An arginine stood at the centre of this site on a NUDIX hydrolase from Actinomycetes, in a loop that also carried a leucine and two prolines. A helical minibinder of 71 residues lay against it. Every structure and binding outcome described here was computed, not measured.

Target sequence: MKTCDNTSVGIVITDHQGRYLMFDRATFPPGTAPAAGHIDDHGTAEDAGRAEVEEELGLTVTGLTHVTGGWRDNPCRRLPGARSTGHCHEWTVYRAIVTGDLTPSAHETKNVRWITPDALQELADRTVAYAQGRIADAEFEAAPGIERVWMQWLANIAAFNTSPDDLRRVDQLTR

Starting binder: NEKEIEELKEEVESLLDKAERLSPKLWYKLAFQTYDEFAKNGGKWSIKTLKKLIKSFKKQIKEYKEMKAKQ

Co-folded model of the target and the binder:
Amino acid sequence: MKTCDNTSVGIVITDHQGRYLMFDRATFPPGTAPAAGHIDDHGTAEDAGRAEVEEELGLTVTGLTHVTGGWRDNPCRRLPGARSTGHCHEWTVYRAIVTGDLTPSAHETKNVRWITPDALQELADRTVAYAQGRIADAEFEAAPGIERVWMQWLANIAAFNTSPDDLRRVDQLTR
Amino acid sequence: NEKEIEELKEEVESLLDKAERLSPKLWYKLAFQTYDEFAKNGGKWSIKTLKKLIKSFKKQIKEYKEMKAKQ
């Protein structure tokens, strides 16, 4: 398995109707998320973002805009190898417009779909409810909400509404 | 040597895969522990650090399985 390079690019794909292309992660950590991946040897963060969209979804990026980012203490399945900090990943998050026919990777994705803002709010509310202790562990594991790190990025771009306190509760679930 | 470090890394990865199959909560705890020990060891792997992780992970997996068997 490749070493973690402490990078992540995330790609929020939108359409003209205000919907988000997301999927249930087939790998750990579980939950509904946009496309993402390490930079690895792809070159720039933009190059990596275009490559991840093509690899995970079979789509071509036609527009790419940096919208949020920063360091997050979210682990991944790779072992660390390049950085000496306790932080896990430095994120660069883009909004993307795409073209082509959707051909999802069954290795990385399940239930790829266009999600309306209202449906995304419901997924976010489920993750918040779990963080508040209102959903038991087994119940949440059977139907996770939004993948935990993506709660922060999607909130930053106003994709759903929640309180700063509830975002902190979600962040603390990984500790 | 580098070969021994690589073999120990593979064992750590195998234990993380076992945790993944048992519980998301257990996986997060062990996965964070790898980053914390790596940082504490100056951002590099040593045989000592990897053996410490392996011992700790085996104990935590065993304890988790024993807890679940009582439920």
């Amino acid at each position: 398995m490749k070493t973690c390079d402490n990078t992540s690019v995330g790609i929020v794909i939108t359409d003209h109707q205000g919907r988000y292309l997301m999927f249930d992660r087939a790998t750990f950590p579980p939950g509904t998320a946009p496309a993402a991946g390490h930079i690895d040897d792809h070159g720039t963060a933009e190059d990596a973002g275009r490559a991840e969209v093509e690899e995970e979804l079979g789509l071509t990026v036609t527009g790419l805009t940096h919208v949020t980012g920063g360091w997050r203490d979210n682990p991944c399945r790779r072992l660390p190898g390049a950085r000496s900090t306790g932080h896990c990943h430095e994120w660069t998050v883009y909004r993307a417009i795409v073209t082509g026919d959707l051909t999802p990777s069954a290795h990385e994705t399940k239930n790829v779909r266009w999600i309306t803002p209202d449906a995304l709010q419901e997924l976010a509310d489920r993750t918040v409810a779990y963080a508040q202790g209102r959903i038991a562990d087994a119940e949440f594991e059977a139907a996770p909400g939004i993948e935990r790190v993506w709660m922060q990025w999607l909130a930053n771009i106003a994709a759903f509404n929640t309180s700063p306190d509830d975002l902190r509760r979600v962040d603390q679930l990984t500790r | 040597n580098e070969k021994e470090i690589e073999e120990l890394k593979e064992e750590v990865e195998s234990l993380l895969d076992k945790a993944e199959r048992l519980s998301p909560k257990l996986w997060y705890k062990l996965a964070f522990q790898t980053y914390d020990e790596f940082a504490k060891n100056g951002g590099k792997w040593s045989i000592k650090t990897l053996k410490k992780l392996i011992k700790s992970f085996k104990k935590q997996i065993k304890e988790y399985k024993e807890m679940k068997a009582k439920q």

The binder's first helix met the target's R77 and L79, while its second ran past the target's F28, P75 and P80. Substitutions always refer to the binder, and the starting design served as the first lead.

## Mutant 1: W27F+A39V

In the second helix, W27 rested on the target's F28, P29, P75, C76 and R77, and A39 on its T85. The predicted verdict was a greatly impaired binder. F27 retained only the target's F28 and R77, while V39 grazed its S84 to G86. The smaller ring probably underfilled the space, although the valine may have shared the blame.

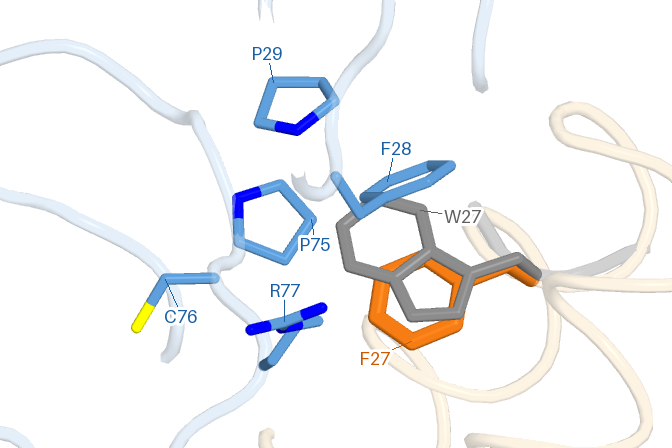
Binder substitution W27F beside F28, P75 and R77, with the old side chain gray, the new one orange and target residues blue. The close-ups each come from a single predicted structure, whose polar contacts are dashed; the text follows the consensus of the predictions, so the two can differ.

## Mutant 2: K9E+E13L

K9 and E13, a turn apart in the first helix, both lay against the target's L79. With these substitutions, the complex was expected to be far less stable. No reliable binding arrangement emerged, so neither change could be singled out.

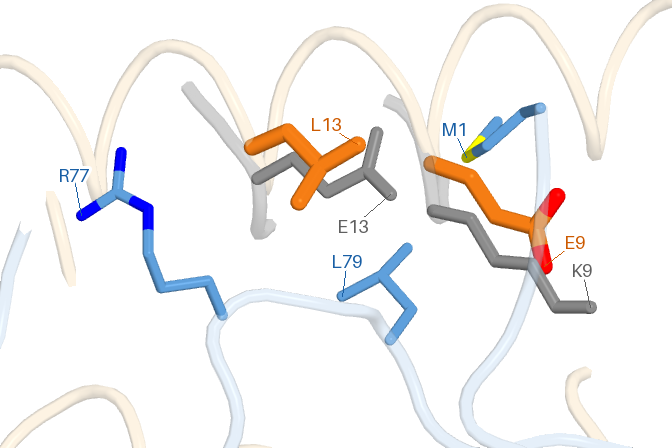
K9E+E13L near the target's M1, R77 and L79.

## Mutant 3: E13Q

Here only E13, the neighbour of the target's L79, changed. The mutant was predicted to bind more strongly and became the current lead. Q13 touched the target's M1 and hydrogen-bonded to its R77 backbone. An amide can donate a hydrogen bond where a carboxylate cannot, which plausibly explained the gain.

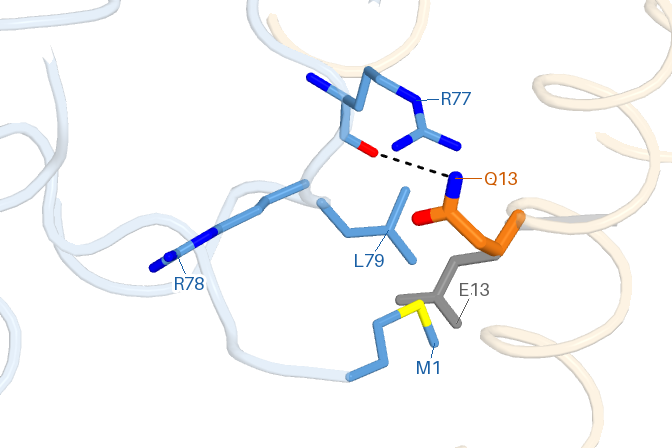
E13Q with the target's M1, R77 and L79.

## Mutant 4: K9L

Leucine replaced the lysine that leaned on the target's L79. This hurt computed binding severely, and the binder could not be placed with confidence. Without contacts the cause remained unclear, but a nonpolar side chain was evidently not enough.

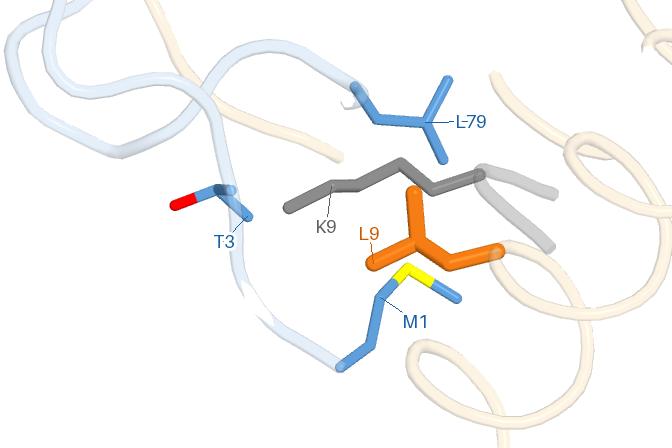
K9L near the target's M1, T3 and L79.

## Mutant 5: E20M+K25Q

E20, in the first helix, touched the target's F28 and formed a salt bridge with its R77. K25, in the second, paired with the target's D137. The mutant was predicted to bind far worse and was dropped. It yielded no dependable model of the complex. Both ion pairs had been removed together, so the importance of either remained open.

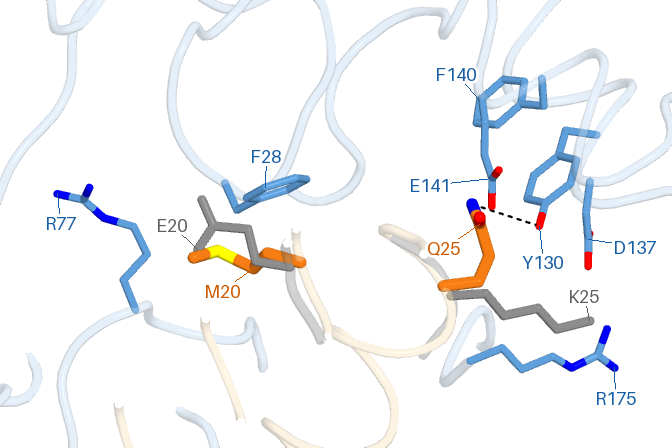
E20M+K25Q with the target's F28, R77 and D137.

## Mutant 6: E20D

This substitution kept the charge facing the target's R77 and F28 but shortened the side chain. Predicted affinity fell sharply, and no convincing bound position was found. Aspartate favors helices less than glutamate and holds its charge nearer the backbone, either of which might have mattered.

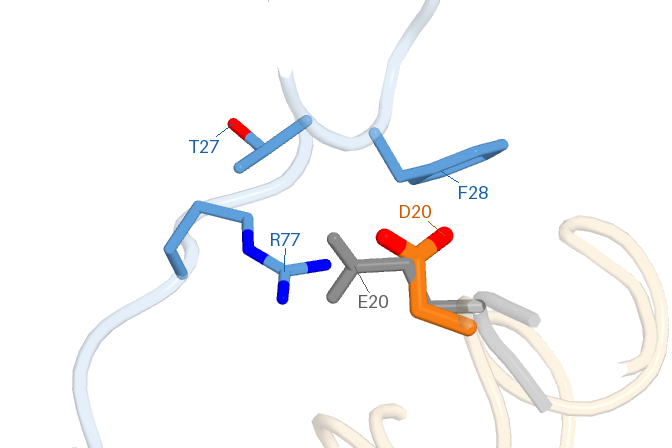
E20D beside the target's F28 and R77.

## Mutant 7: F32K+D36S

In the second helix, F32 sat among the target's D73, P75, R148, T174 and R175, whereas D36 had no steady partner. The computed verdict was a badly impaired binder, with no trustworthy placement. Exchanging a ring for a positive charge near two arginines seemed the likelier cause, though it was not tested alone.

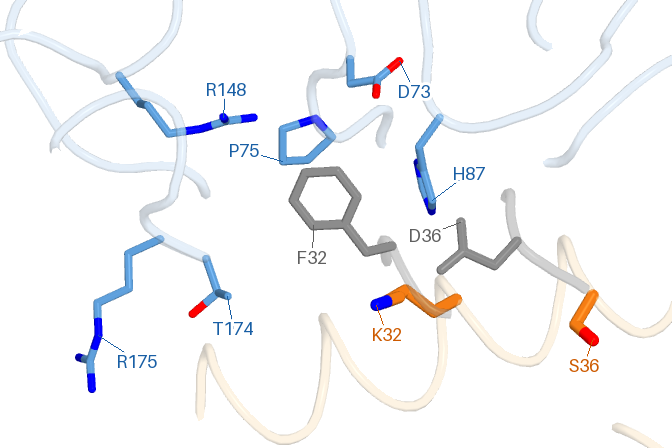
F32K+D36S with the target's D73, P75, R148 and R175.

## Mutant 8: A31K+F32Y

A31 touched the target's P75, and F32 occupied the adjoining patch between its D73 and R175. With both replaced, the complex was expected to be more stable, and this mutant became the current lead.

K31 hydrogen-bonded to the target's backbone at C76 and R78. Y32 kept a ring against the target's P75 and added hydrogen bonds to its D73 and T174. Both residues apparently supplied donors to available oxygens, so the credit could not be divided. The binder's Q13 meanwhile lost its backbone hydrogen bond.

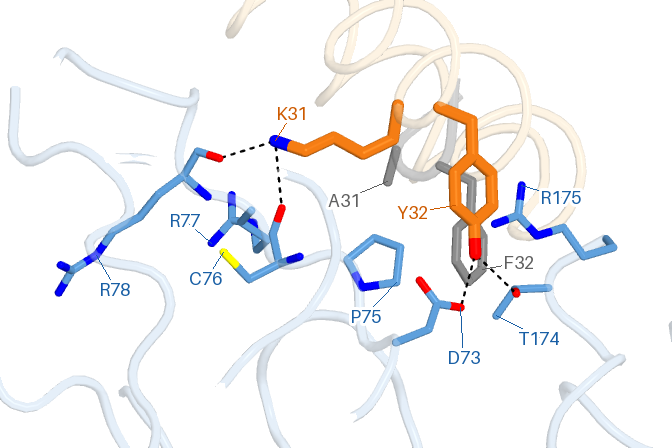
A31K+F32Y among the target's D73, C76, R78 and T174.

## Mutant 9: K31Q+F38S

K31 held the target's loop backbone, and F38, further along the second helix, covered its P80, G81 and S84. The mutant was modelled as a much weaker binder than the current lead. Q31 preserved the backbone hydrogen bonds, but S38 reached only the target's P80, and the binder's Y35 slipped off the target's P75. Lost aromatic packing was a likely cause, although the missing lysine charge may also have counted.

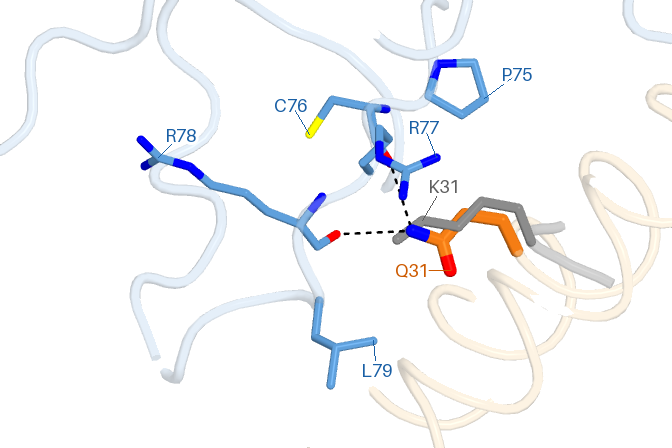
K31Q against the target's loop from P75 to L79.

## Mutant 10: K9F

Phenylalanine took the place of K9 against the target's L79. The change hurt predicted binding. F9 touched the target's M1, T3 and L79, while the binder's E10 lost contact with that methionine. The wider contact did not explain the decline, though a rigid ring may have fitted awkwardly.

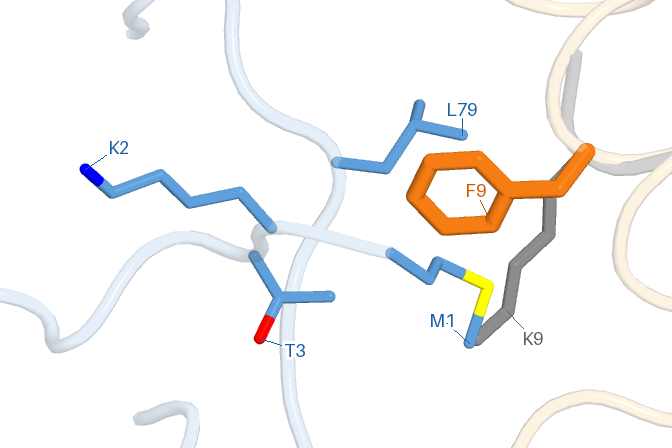
K9F with the target's M1, T3 and L79.

## Mutant 11: K9M+E20A

K9 still lay on the target's L79, and E20 touched its F28 and paired with its R77. The mutant was predicted to bind better and was kept as the current lead.

M9 spanned the target's M1 and L79, and A20 retained its F28. The binder's E6 and Q13 gained hydrogen bonds to the target's backbone at M1 and R77, respectively. Methionine, unbranched and flexible like lysine, may have fitted where leucine and phenylalanine did not, but neither substitution was isolated. The salt bridge from position 20 had proved dispensable in this setting.

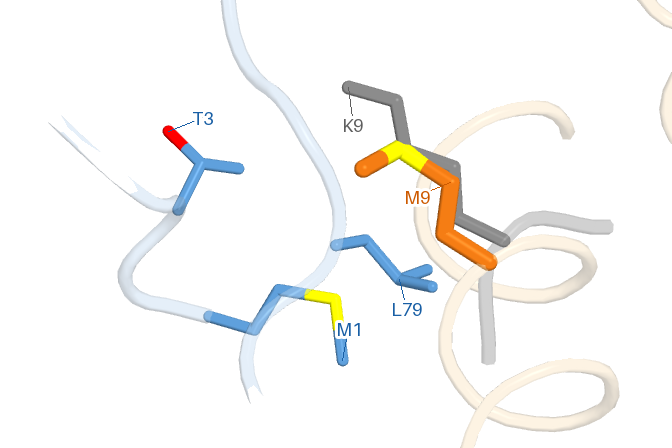
K9M beside the target's M1, T3 and L79.

## Mutant 12: K31S+T34V

K31 now hydrogen-bonded to the target's backbone from C76 to R78, while T34, a turn away, only brushed its L79 and P80. Computed affinity moved downward. V34 settled on the target's P80, but S31 merely skimmed its P75 and C76. Serine was probably too short to reach the backbone oxygens.

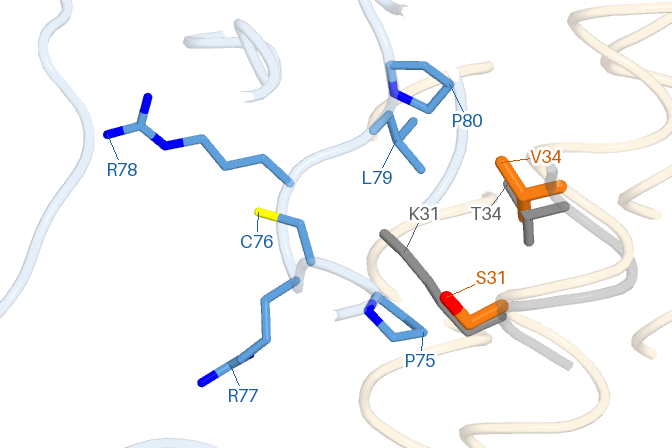
K31S+T34V along the target's loop from P75 to P80.

## Mutant 13: Q13P+L16E

In the first helix, Q13 touched the target's M1 and bonded to its R77 backbone, and L16 lightly met its L79. The predicted verdict was a severely impaired binder. P13 lay on the target's L79 without the hydrogen bond, E16 scarcely reached its R77, and the binder's E6 and K31 each lost a backbone bond. Proline may have distorted the helix, and the new charge may have disturbed nonpolar packing.

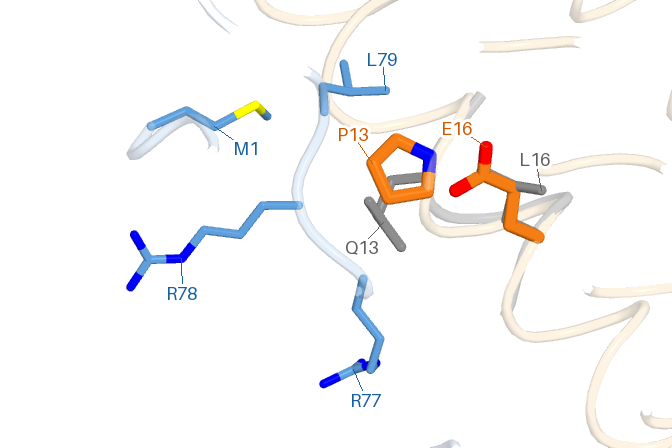
Q13P+L16E near the target's M1, R77 and L79.

## Mutant 14: A20L

A20 rested on the target's F28. With leucine there, the complex was expected to be about as stable as before, and the current lead stayed. L20 touched the same ring amid small gains and losses elsewhere, suggesting that extra bulk offered little.

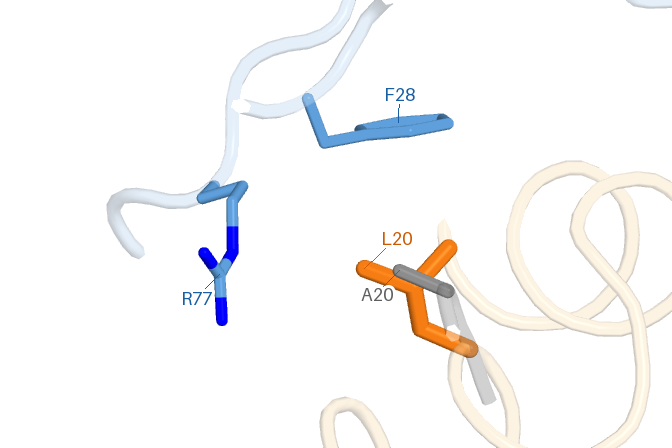
A20L beside the target's F28 and R77.

## Mutant 15: W45M

W45, in a binder loop, lay against the target's P80 and hydrogen-bonded to its backbone. The mutant was predicted to be a weaker binder. M45 kept the contact but not the bond, probably because methionine has no counterpart to the indole NH.

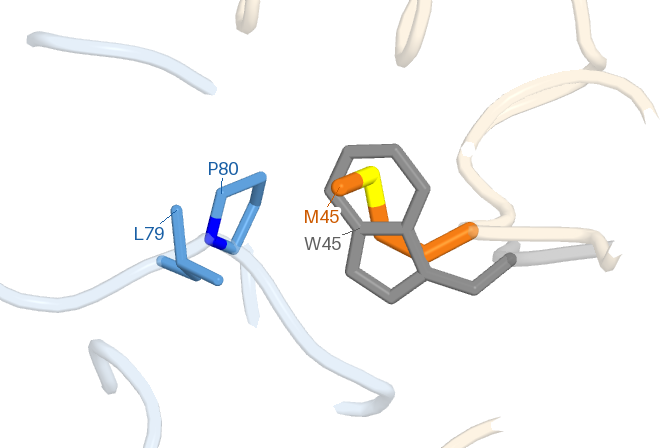
W45M with the target's L79 and P80.

## The final design

Mutant 11 was the best overall, carrying K9M+E13Q+E20A+A31K+F32Y. Its interface was modelled with confidence, and its predicted binding far exceeded that of the starting design.

Final binder: NEKEIEELMEEVQSLLDKAARLSPKLWYKLKYQTYDEFAKNGGKWSIKTLKKLIKSFKKQIKEYKEMKAKQ

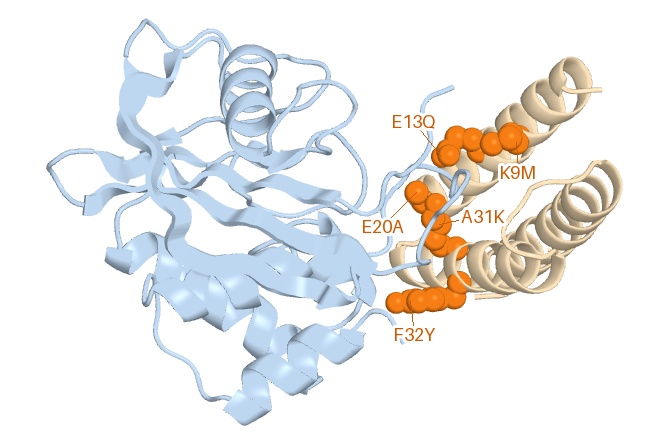
The final complex, with the target pale blue, the binder pale orange and the substituted side chains as orange spheres.

## What the target preferred

The predictions favored hydrogen-bond donors that reached the target's loop backbone: binder Q13 at R77, K31 at C76 to R78, and W45 at P80. They also favored aromatic cover, with binder W27 on the target's F28 and P75, F38 on its P80, and Y32 on its P75 with the hydroxyl toward D73 and T174. Methionine at binder position 9, introduced together with A20, suited the target's M1 and L79, and alanine or leucine sufficed at 20. Binder Y35 and the salt bridges from D17 and K25 to the target's R77 and D137 persisted, but were never tested individually.

The predictions disfavored leucine or phenylalanine at binder position 9, aspartate at 20 and methionine at 45. On the less certain evidence of paired substitutions, they also argued against glutamate at 9, proline at 13, lysine at 32 and smaller side chains at 27, 31 and 38.